The target, a DUF2846 domain-containing protein from Idiomarina seosinensis: MNKLWFSSAPIILFLSSCAFTPATPTIETTYDPYLETEMITAGPFDISYALSWDVNKGTSDGDSVYLIYFTRNGALDSQSTDWLYLENHELYFLIDNQSYHVGSGSHDGNVMTTSSGSPYALETLSYQVKPEFIRKLSQGKSISGRVGSTEFTMSSEQLSILEKFVSRHL

The starting design, a 73-residue minibinder: MTRAEKIEEAIEALATGSALSFARLLRRNGVTYDEVKAGFAAETDDPEATAMFNDRLEIFEGSDQFYRRRRRR

Backbone model:
Amino acid sequence: MNKLWFSSAPIILFLSSCAFTPATPTIETTYDPYLETEMITAGPFDISYALSWDVNKGTSDGDSVYLIYFTRNGALDSQSTDWLYLENHELYFLIDNQSYHVGSGSHDGNVMTTSSGSPYALETLSYQVKPEFIRKLSQGKSISGRVGSTEFTMSSEQLSILEKFVSRHL
Amino acid sequence: MTRAEKIEEAIEALATGSALSFARLLRRNGVTYDEVKAGFAAETDDPEATAMFNDRLEIFEGSDQFYRRRRRR
């Protein structure tokens, strides 16, 4: 029951390294009227508490740009103040056992501090990709990847959302 | 779902998910970070529990602001 959960919740919350539950990814459309840009995002595709990625289509004036984004939150992993991806942020995918090198992309980061004074690193990685690559990802039966030194695998639920994204918007 | 049920869903999601997934949930349901904070405080009589919950919520909010700002580049 939620009330019994709340009486013990903070200990469980901060000891929760045992229980990560990825959220169901979605497709979200937003419009920025100042940039006159429609943004359609498939995700987030959660890898861990601390690491997620998504696929984005930005359309302005009929021209589309496609991006893969990774977001890392150091407060939620054991290396909270380390830059995990500054020195190496090469992205690879294995699509049905074939390797595809996406590239090094762009790294951005910031150090944040909690109100209790604990510092932690935030990082984003962005990779501009061709729509043909996103389509190829969506057609894969088995997809895994590596960003920097971090390996990950796509679930069937994540692949299903990516397939819908491609069907609807590419 | 009632607003109270949406706030309870968010409290549970803070424990189990990523900062980005949590932010998507709040946006989809129209729930604010302050409402989640107040909701937990209203059901918890343990100050240490409340401080730990608030610290994680603050981390999630700060992370969301940074990620959203960077995407606009």
């Amino acid at each position: 029951m939620n009330k019994l959960w709340f009486s013990s919740a903070p200990i469980i919350l901060f000891l929760s390294s045992c229980a990560f539950t990825p959220a169901t990814p979605t497709i979200e459309t937003t419009y920025d009227p100042y940039l006159e840009t429609e943004m359609i995002t498939a995700g987030p595709f959660d890898i861990s508490y601390a690491l997620s990625w998504d696929v984005n289509k930005g359309t302005s004036d009929g021209d589309s740009v496609y991006l893969i984004y990774f977001t890392r939150n150091g407060a939620l992993d054991s290396q909270s103040t380390d830059w995990l991806y500054l020195e190496n942020h090469e992205l690879y995918f294995l699509i049905d056992n074939q390797s595809y090198h996406v590239g090094s992309g762009s790294h951005d980061g910031n150090v944040m501090t909690t109100s209790s004074g604990s510092p932690y690193a935030l990082e984003t990685l962005s990779y501009q990709v061709k729509p043909e690559f996103i389509r190829k990802l969506s057609q894969g039966k088995s997809i895994s990847g590596r960003v920097g030194s971090t390996e990950f695998t796509m679930s069937s639920e994540q692949l299903s959302i990516l397939e819908k994204f491609v069907s609807r918007h590419l | 779902m009632t607003r109270a049920e949406k706030i309870e869903e968010a409290i549970e999601a803070l424990a189990t998910g990523s900062a980005l997934s949590f932010a998507r949930l709040l946006r989809r349901n129209g729930v604010t970070y302050d409402e989640v904070k107040a909701g937990f405080a209203a059901e918890t009589d343990d100050p240490e529990a409340t401080a730990m919950f608030n610290d994680r919520l603050e981390i999630f909010e700060g992370s969301d602001q940074f990620y959203r700002r960077r995407r606009r580049r």

The site lay across the target's strands and adjoining loops. Binder helix 2 and the residues just before it met target T21, T26, E28, P44 and D46, while helix 4 ran past target A75, L76, Y120 and L122 toward the acidic D54 and D108. All structures and binding outcomes here were computed rather than measured, so experiments might tell a different story. Each mutant was built on, and compared with, the best design so far, called the template.

With R24N, predicted binding stayed about where it was. In helix 2, the binder's arginine had formed a salt bridge with target E28 and hydrogen bonds to target T26 and G43. The shorter asparagine hardly reached them, which suggested that these polar contacts gave little net benefit. The template was kept.

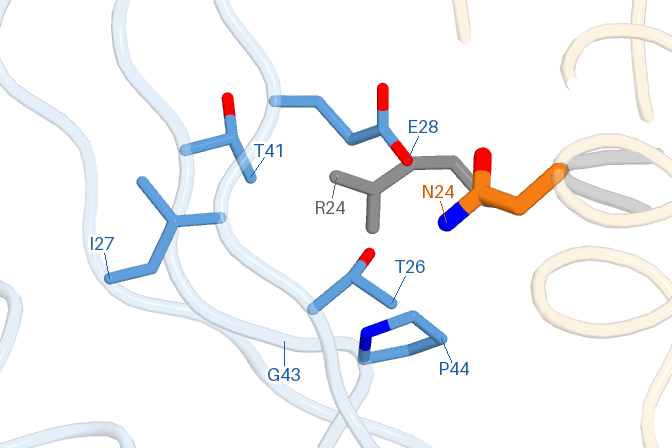
R24N near target T26, E28, G43 and P44, with the old side chain gray, the new one orange and target residues blue. In every panel, a dashed line is a polar contact in that particular model; the discussion ignores those that don't recur across predictions.

Put simply, S21A was predicted to leave the binder sticking much as before. Removing this helix 2 hydroxyl cost a hydrogen bond to target D46, perhaps offset by a new salt bridge between binder R28 and target E28. Serine stayed.

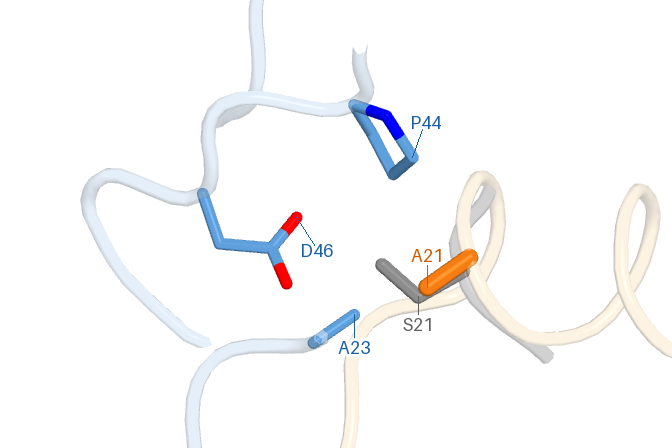
S21A with target A23, P44 and D46.

Against the template, F53H was computed to be about equivalent and was not adopted. The helix 4 phenylalanine had only grazed target F14, and histidine found no lasting partner, so little seemed to be at stake.

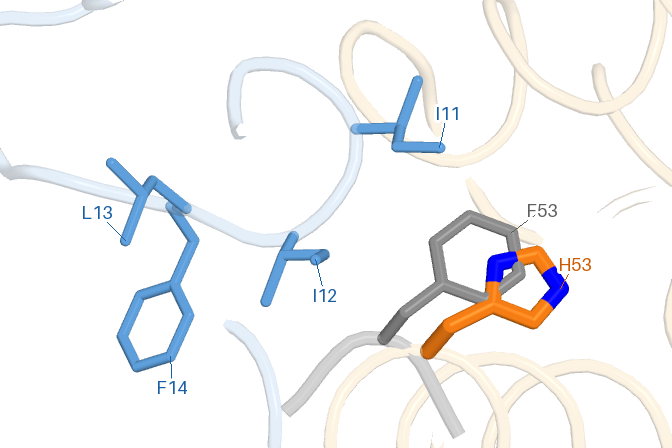
F53H with target I11, I12, L13 and F14.

For I59V, the direction of predicted binding was upward. In helix 4, isoleucine had rested against target A75, T114 and Y120. Valine kept target A75 and Y120, added L76, and made a backbone hydrogen bond to target N73. Being one carbon smaller but still hydrophobic, it may have let the helix settle differently, and binder Y67 also gained a hydrogen bond to target D54. This mutant became the template.

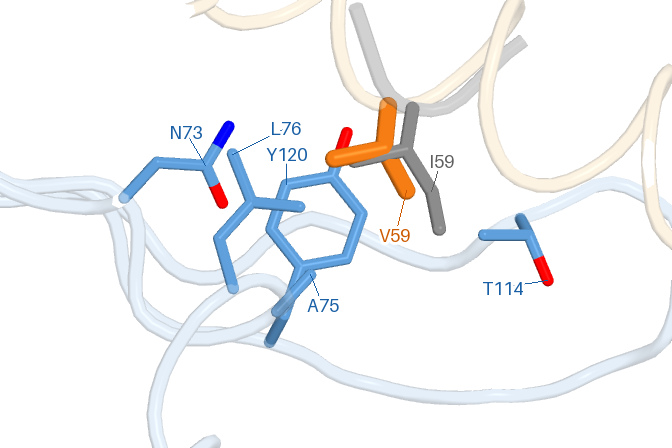
I59V with target N73, A75, L76, T114 and Y120.

The modeled complex suggested that E58H did not appreciably change binding. Histidine lay against target T114 and S115, as the helix 4 glutamate had, but bonded to the backbone of target T113. Binder D55 took over the hydrogen bonds to target S115, a plausible compensation. Glutamate was retained.

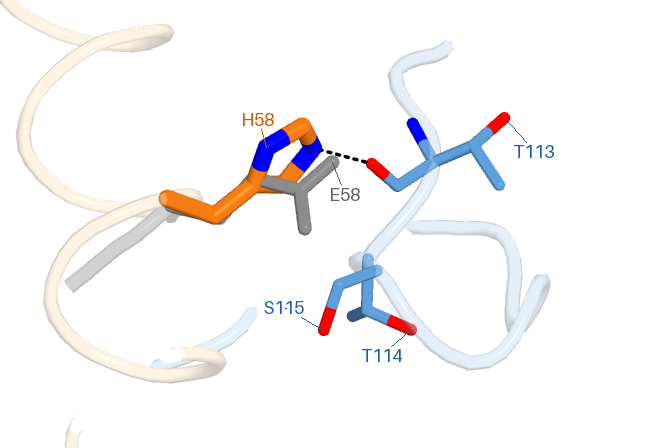
E58H with target T113, T114 and S115.

For L20E with R24H, predicted binding was far lower, and the pair was dropped. Binder L20 had nestled against target P44 and T71, a helical turn from the polar contacts of binder R24. The mutant could not be placed reliably on the target, so its contacts were unknown. Burying a carboxylate would be costly, but neither mutation was tested alone.

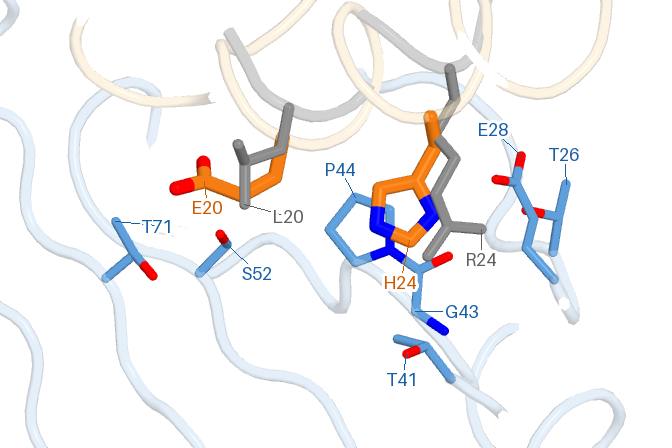
L20E and R24H with target T26, E28, P44 and T71.

With A19N, predicted binding went down. The helix 2 alanine had just brushed target Y49. Asparagine hydrogen-bonded to target N73, but the binder shifted, and its V59 lost contact with target L76 and its bond to target N73. The new bond apparently came at the expense of a better arrangement, and alanine stayed.

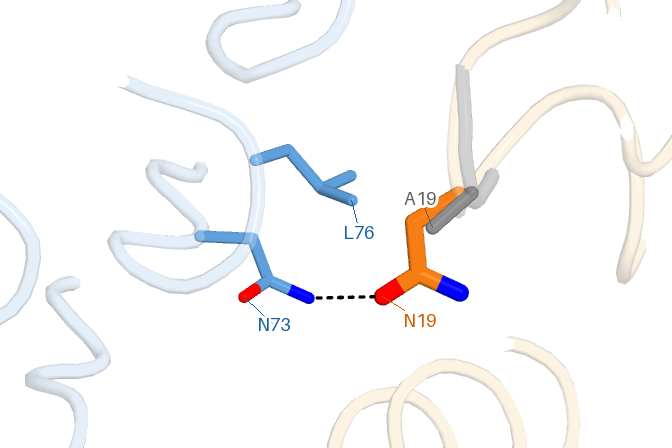
A19N with target N73 and L76.

In short, A15F with F66Q was predicted to make the binder stick more tightly. In helix 1, alanine had touched only target F14, whereas phenylalanine also reached target L15 and C18 and made a backbone hydrogen bond to target Y49. In helix 4, glutamine gave up the old ring's broad contact with a largely polar patch, keeping target L122 and hydrogen-bonding to target T124. Either change could have supplied the gain, and both entered the template.

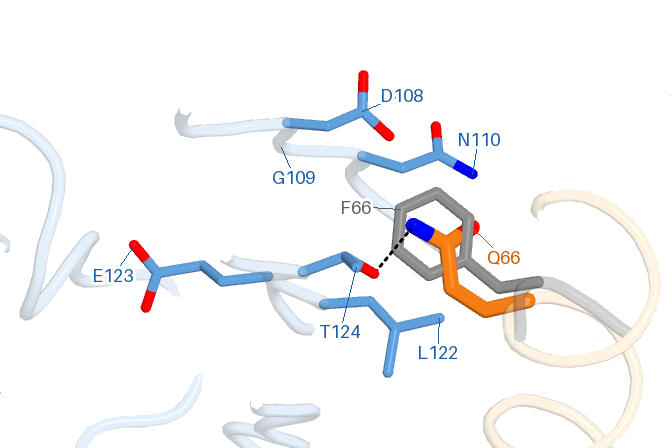
F66Q with target D108, N110, L122 and T124.

Compared with this template, R24Y was weaker in modeled binding and was discarded. Tyrosine leaned on target E28 and P44 without the arginine's salt bridge or hydrogen bonds. Since asparagine had earlier shed those bonds harmlessly, a bulky ring ill suited to this spot seemed the likelier cause.

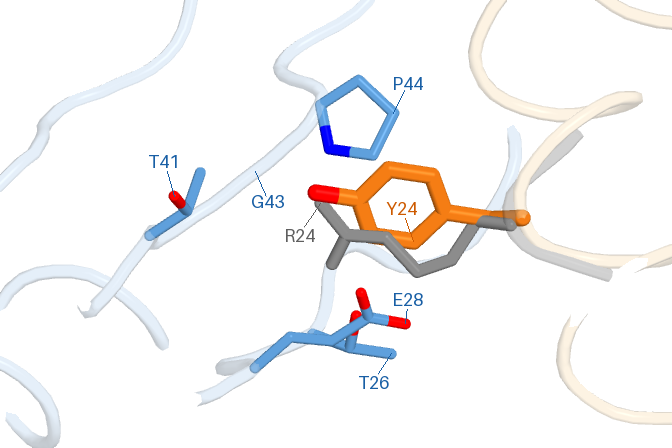
R24Y with target T26, E28, G43 and P44.

For L20Y with R28S, predicted binding moved sharply downward, and neither was kept. Tyrosine held target P44 but lost leucine's contact with target T71, while binder F15 and S18 lost contacts with target Y49. Binder R28 had scarcely met target T26, and serine made no stable contact. Crowding at position 20 was thus plausible, though unproven.

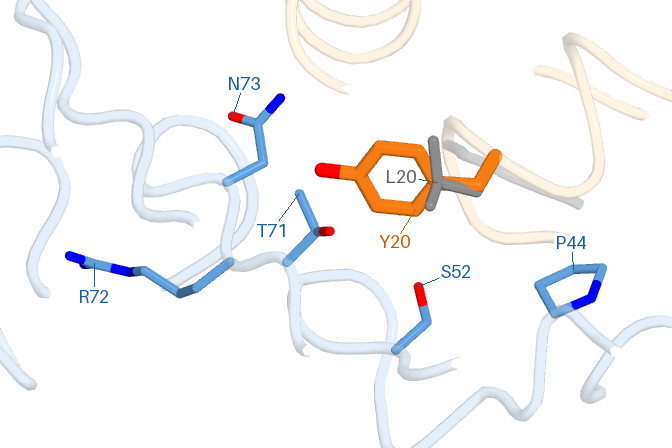
L20Y with target P44, S52, T71 and N73.

The model indicated that D46Q, in a binder loop, left binding essentially unchanged. Aspartate had skimmed target S8 and glutamine skimmed target S7, both apparently too peripheral to matter. The template stood.

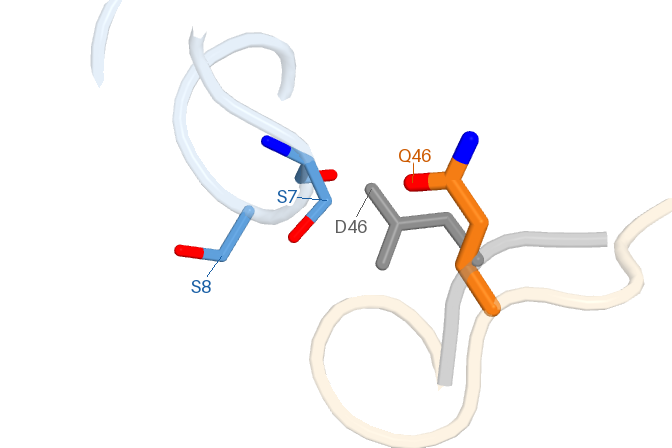
Binder D46Q with target S7 and S8.

For R70F, computed binding was steady. The helix 4 arginine had made a salt bridge with target D54 and a hydrogen bond to target T71. Phenylalanine instead spread over target Y69, D108, T124 and S126, seemingly an even trade of polar bonds for packing. Arginine remained.

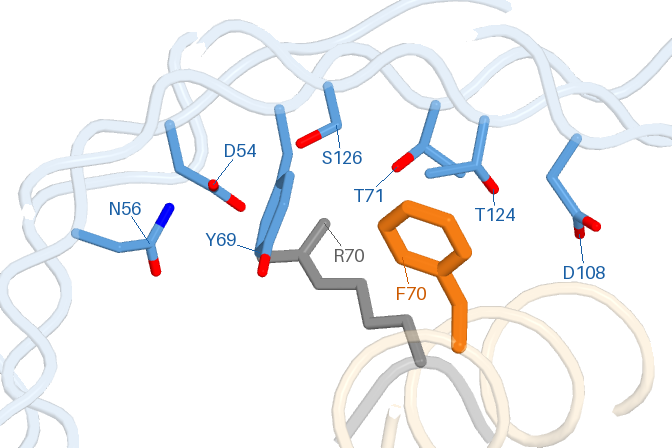
R70F with target D54, Y69, T71, D108 and T124.

With D46E, predicted binding stayed put, as did the template. Lengthening the acidic side chain in this binder loop removed its faint contact with target S8 and supplied no lasting replacement.

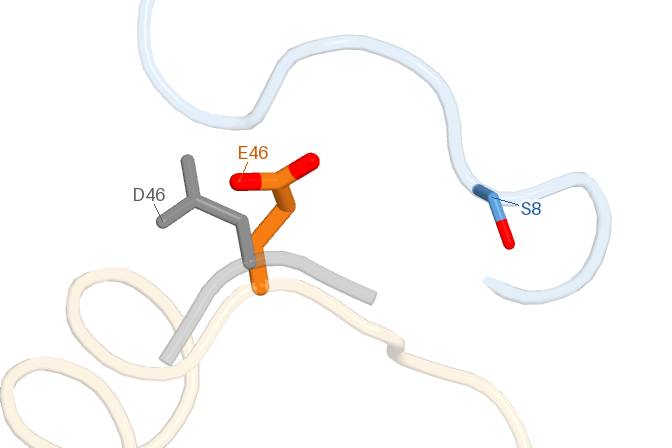
Binder D46E with target S8.

Put plainly, F15Y with F40L was predicted to make the binder stick less tightly. Tyrosine lost phenylalanine's packing against target F14, L15 and C18 and the backbone bond to target Y49, perhaps because its hydroxyl suited nonpolar surroundings poorly. In helix 3, leucine lost only a glancing contact with target I11, but an effect on the binder's own fold could not be excluded. Both were set aside.

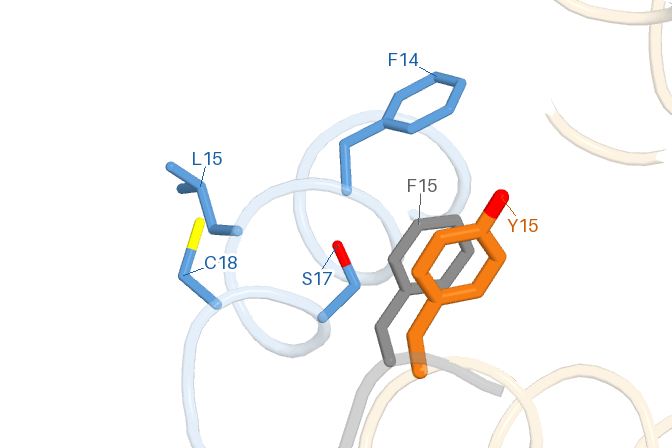
F15Y with target F14, L15, S17 and C18.

Against the template, G17K was stronger in predicted binding. Glycine, in the loop before helix 2, had made only faint contacts, whereas lysine hydrogen-bonded to the backbone of target T21 and lay against target A23. Binder A19 also gained a backbone-to-backbone bond with target Y49, suggesting a better anchored loop, although binder R24 lost its salt bridge. This mutant became the template.

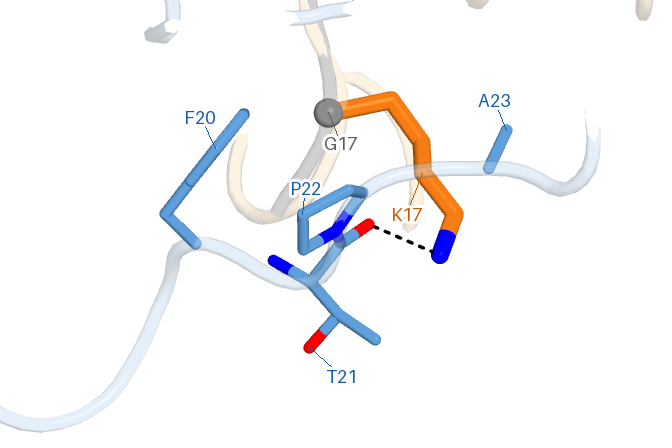
G17K with target F20, T21, P22 and A23.

For F15V, the predicted direction was steeply downward, and phenylalanine stayed. In this template its only steady contact was the backbone bond to target Y49, which valine preserved, so direct contacts did not explain the loss. Nearby, however, binder S18 lost its packing against target D46 and Y49, and binder A19 lost its backbone bond. The smaller, branched residue may have unsettled the loop.

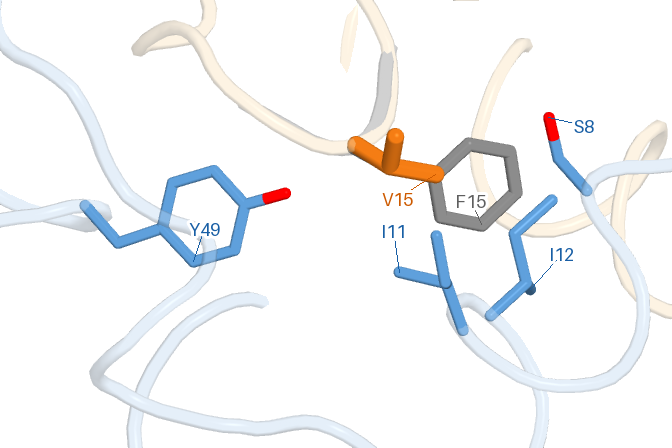
F15V with target S8, I11, I12 and Y49.

The modeled complex suggested that R69S made no real difference to binding. The helix 4 arginine had only brushed target N110, and serine had no regular partner, consistent with a position at the margin of the interface. It was not carried forward.

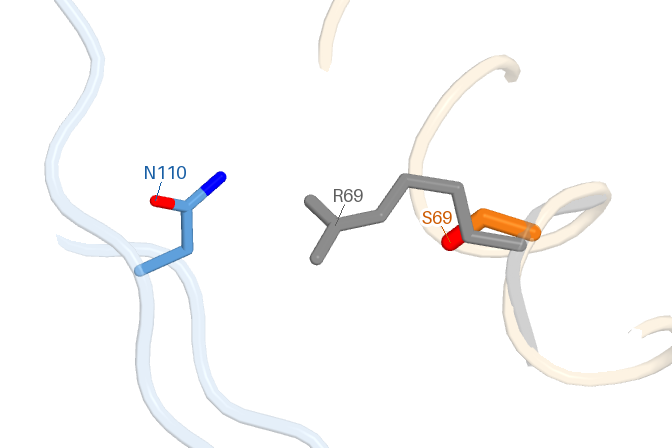
R69S with target N110.

The best design overall combined A15F, G17K, I59V and F66Q. It had a confidently modeled interface and was predicted to bind far better than the starting design.

Its sequence: MTRAEKIEEAIEALFTKSALSFARLLRRNGVTYDEVKAGFAAETDDPEATAMFNDRLEVFEGSDQQYRRRRRR

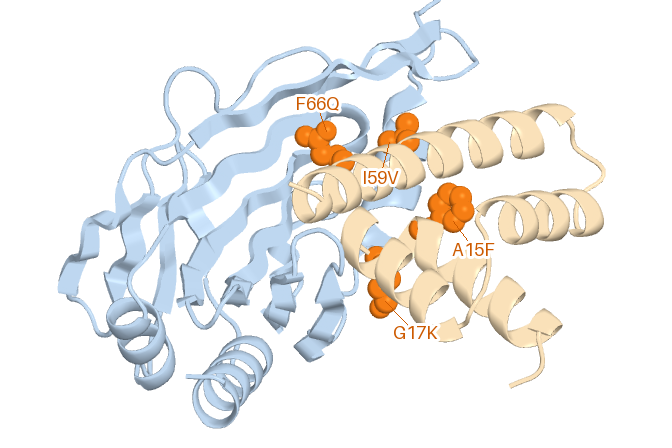
The whole final complex, with the target pale blue, the binder pale orange and side chains that differ from the start as orange spheres.

The predictions favored a binder that gripped this target in two regions. In the first, binder residues 15 to 21 made backbone bonds to target T21 and Y49, hydrogen-bonded to target D46 and covered target P44. The preferred side chains were phenylalanine at 15, lysine at 17, a small alanine at 19 and a hydrophobic leucine at 20, although position 20 was only changed in double mutants. In the second, helix 4 did best with a compact valine at 59 against target A75, L76 and Y120. It also accommodated a polar glutamine at 66, whose own contribution was never isolated.

Individual polar contacts from binder positions 21, 24, 58 and 70 could be traded at little predicted cost, and positions 46, 53 and 69 were indifferent to the changes tried. The predictions disfavored valine at 15, asparagine at 19 and tyrosine at 24, along with the double mutants that placed tyrosine at 15 or a charged or aromatic residue at 20.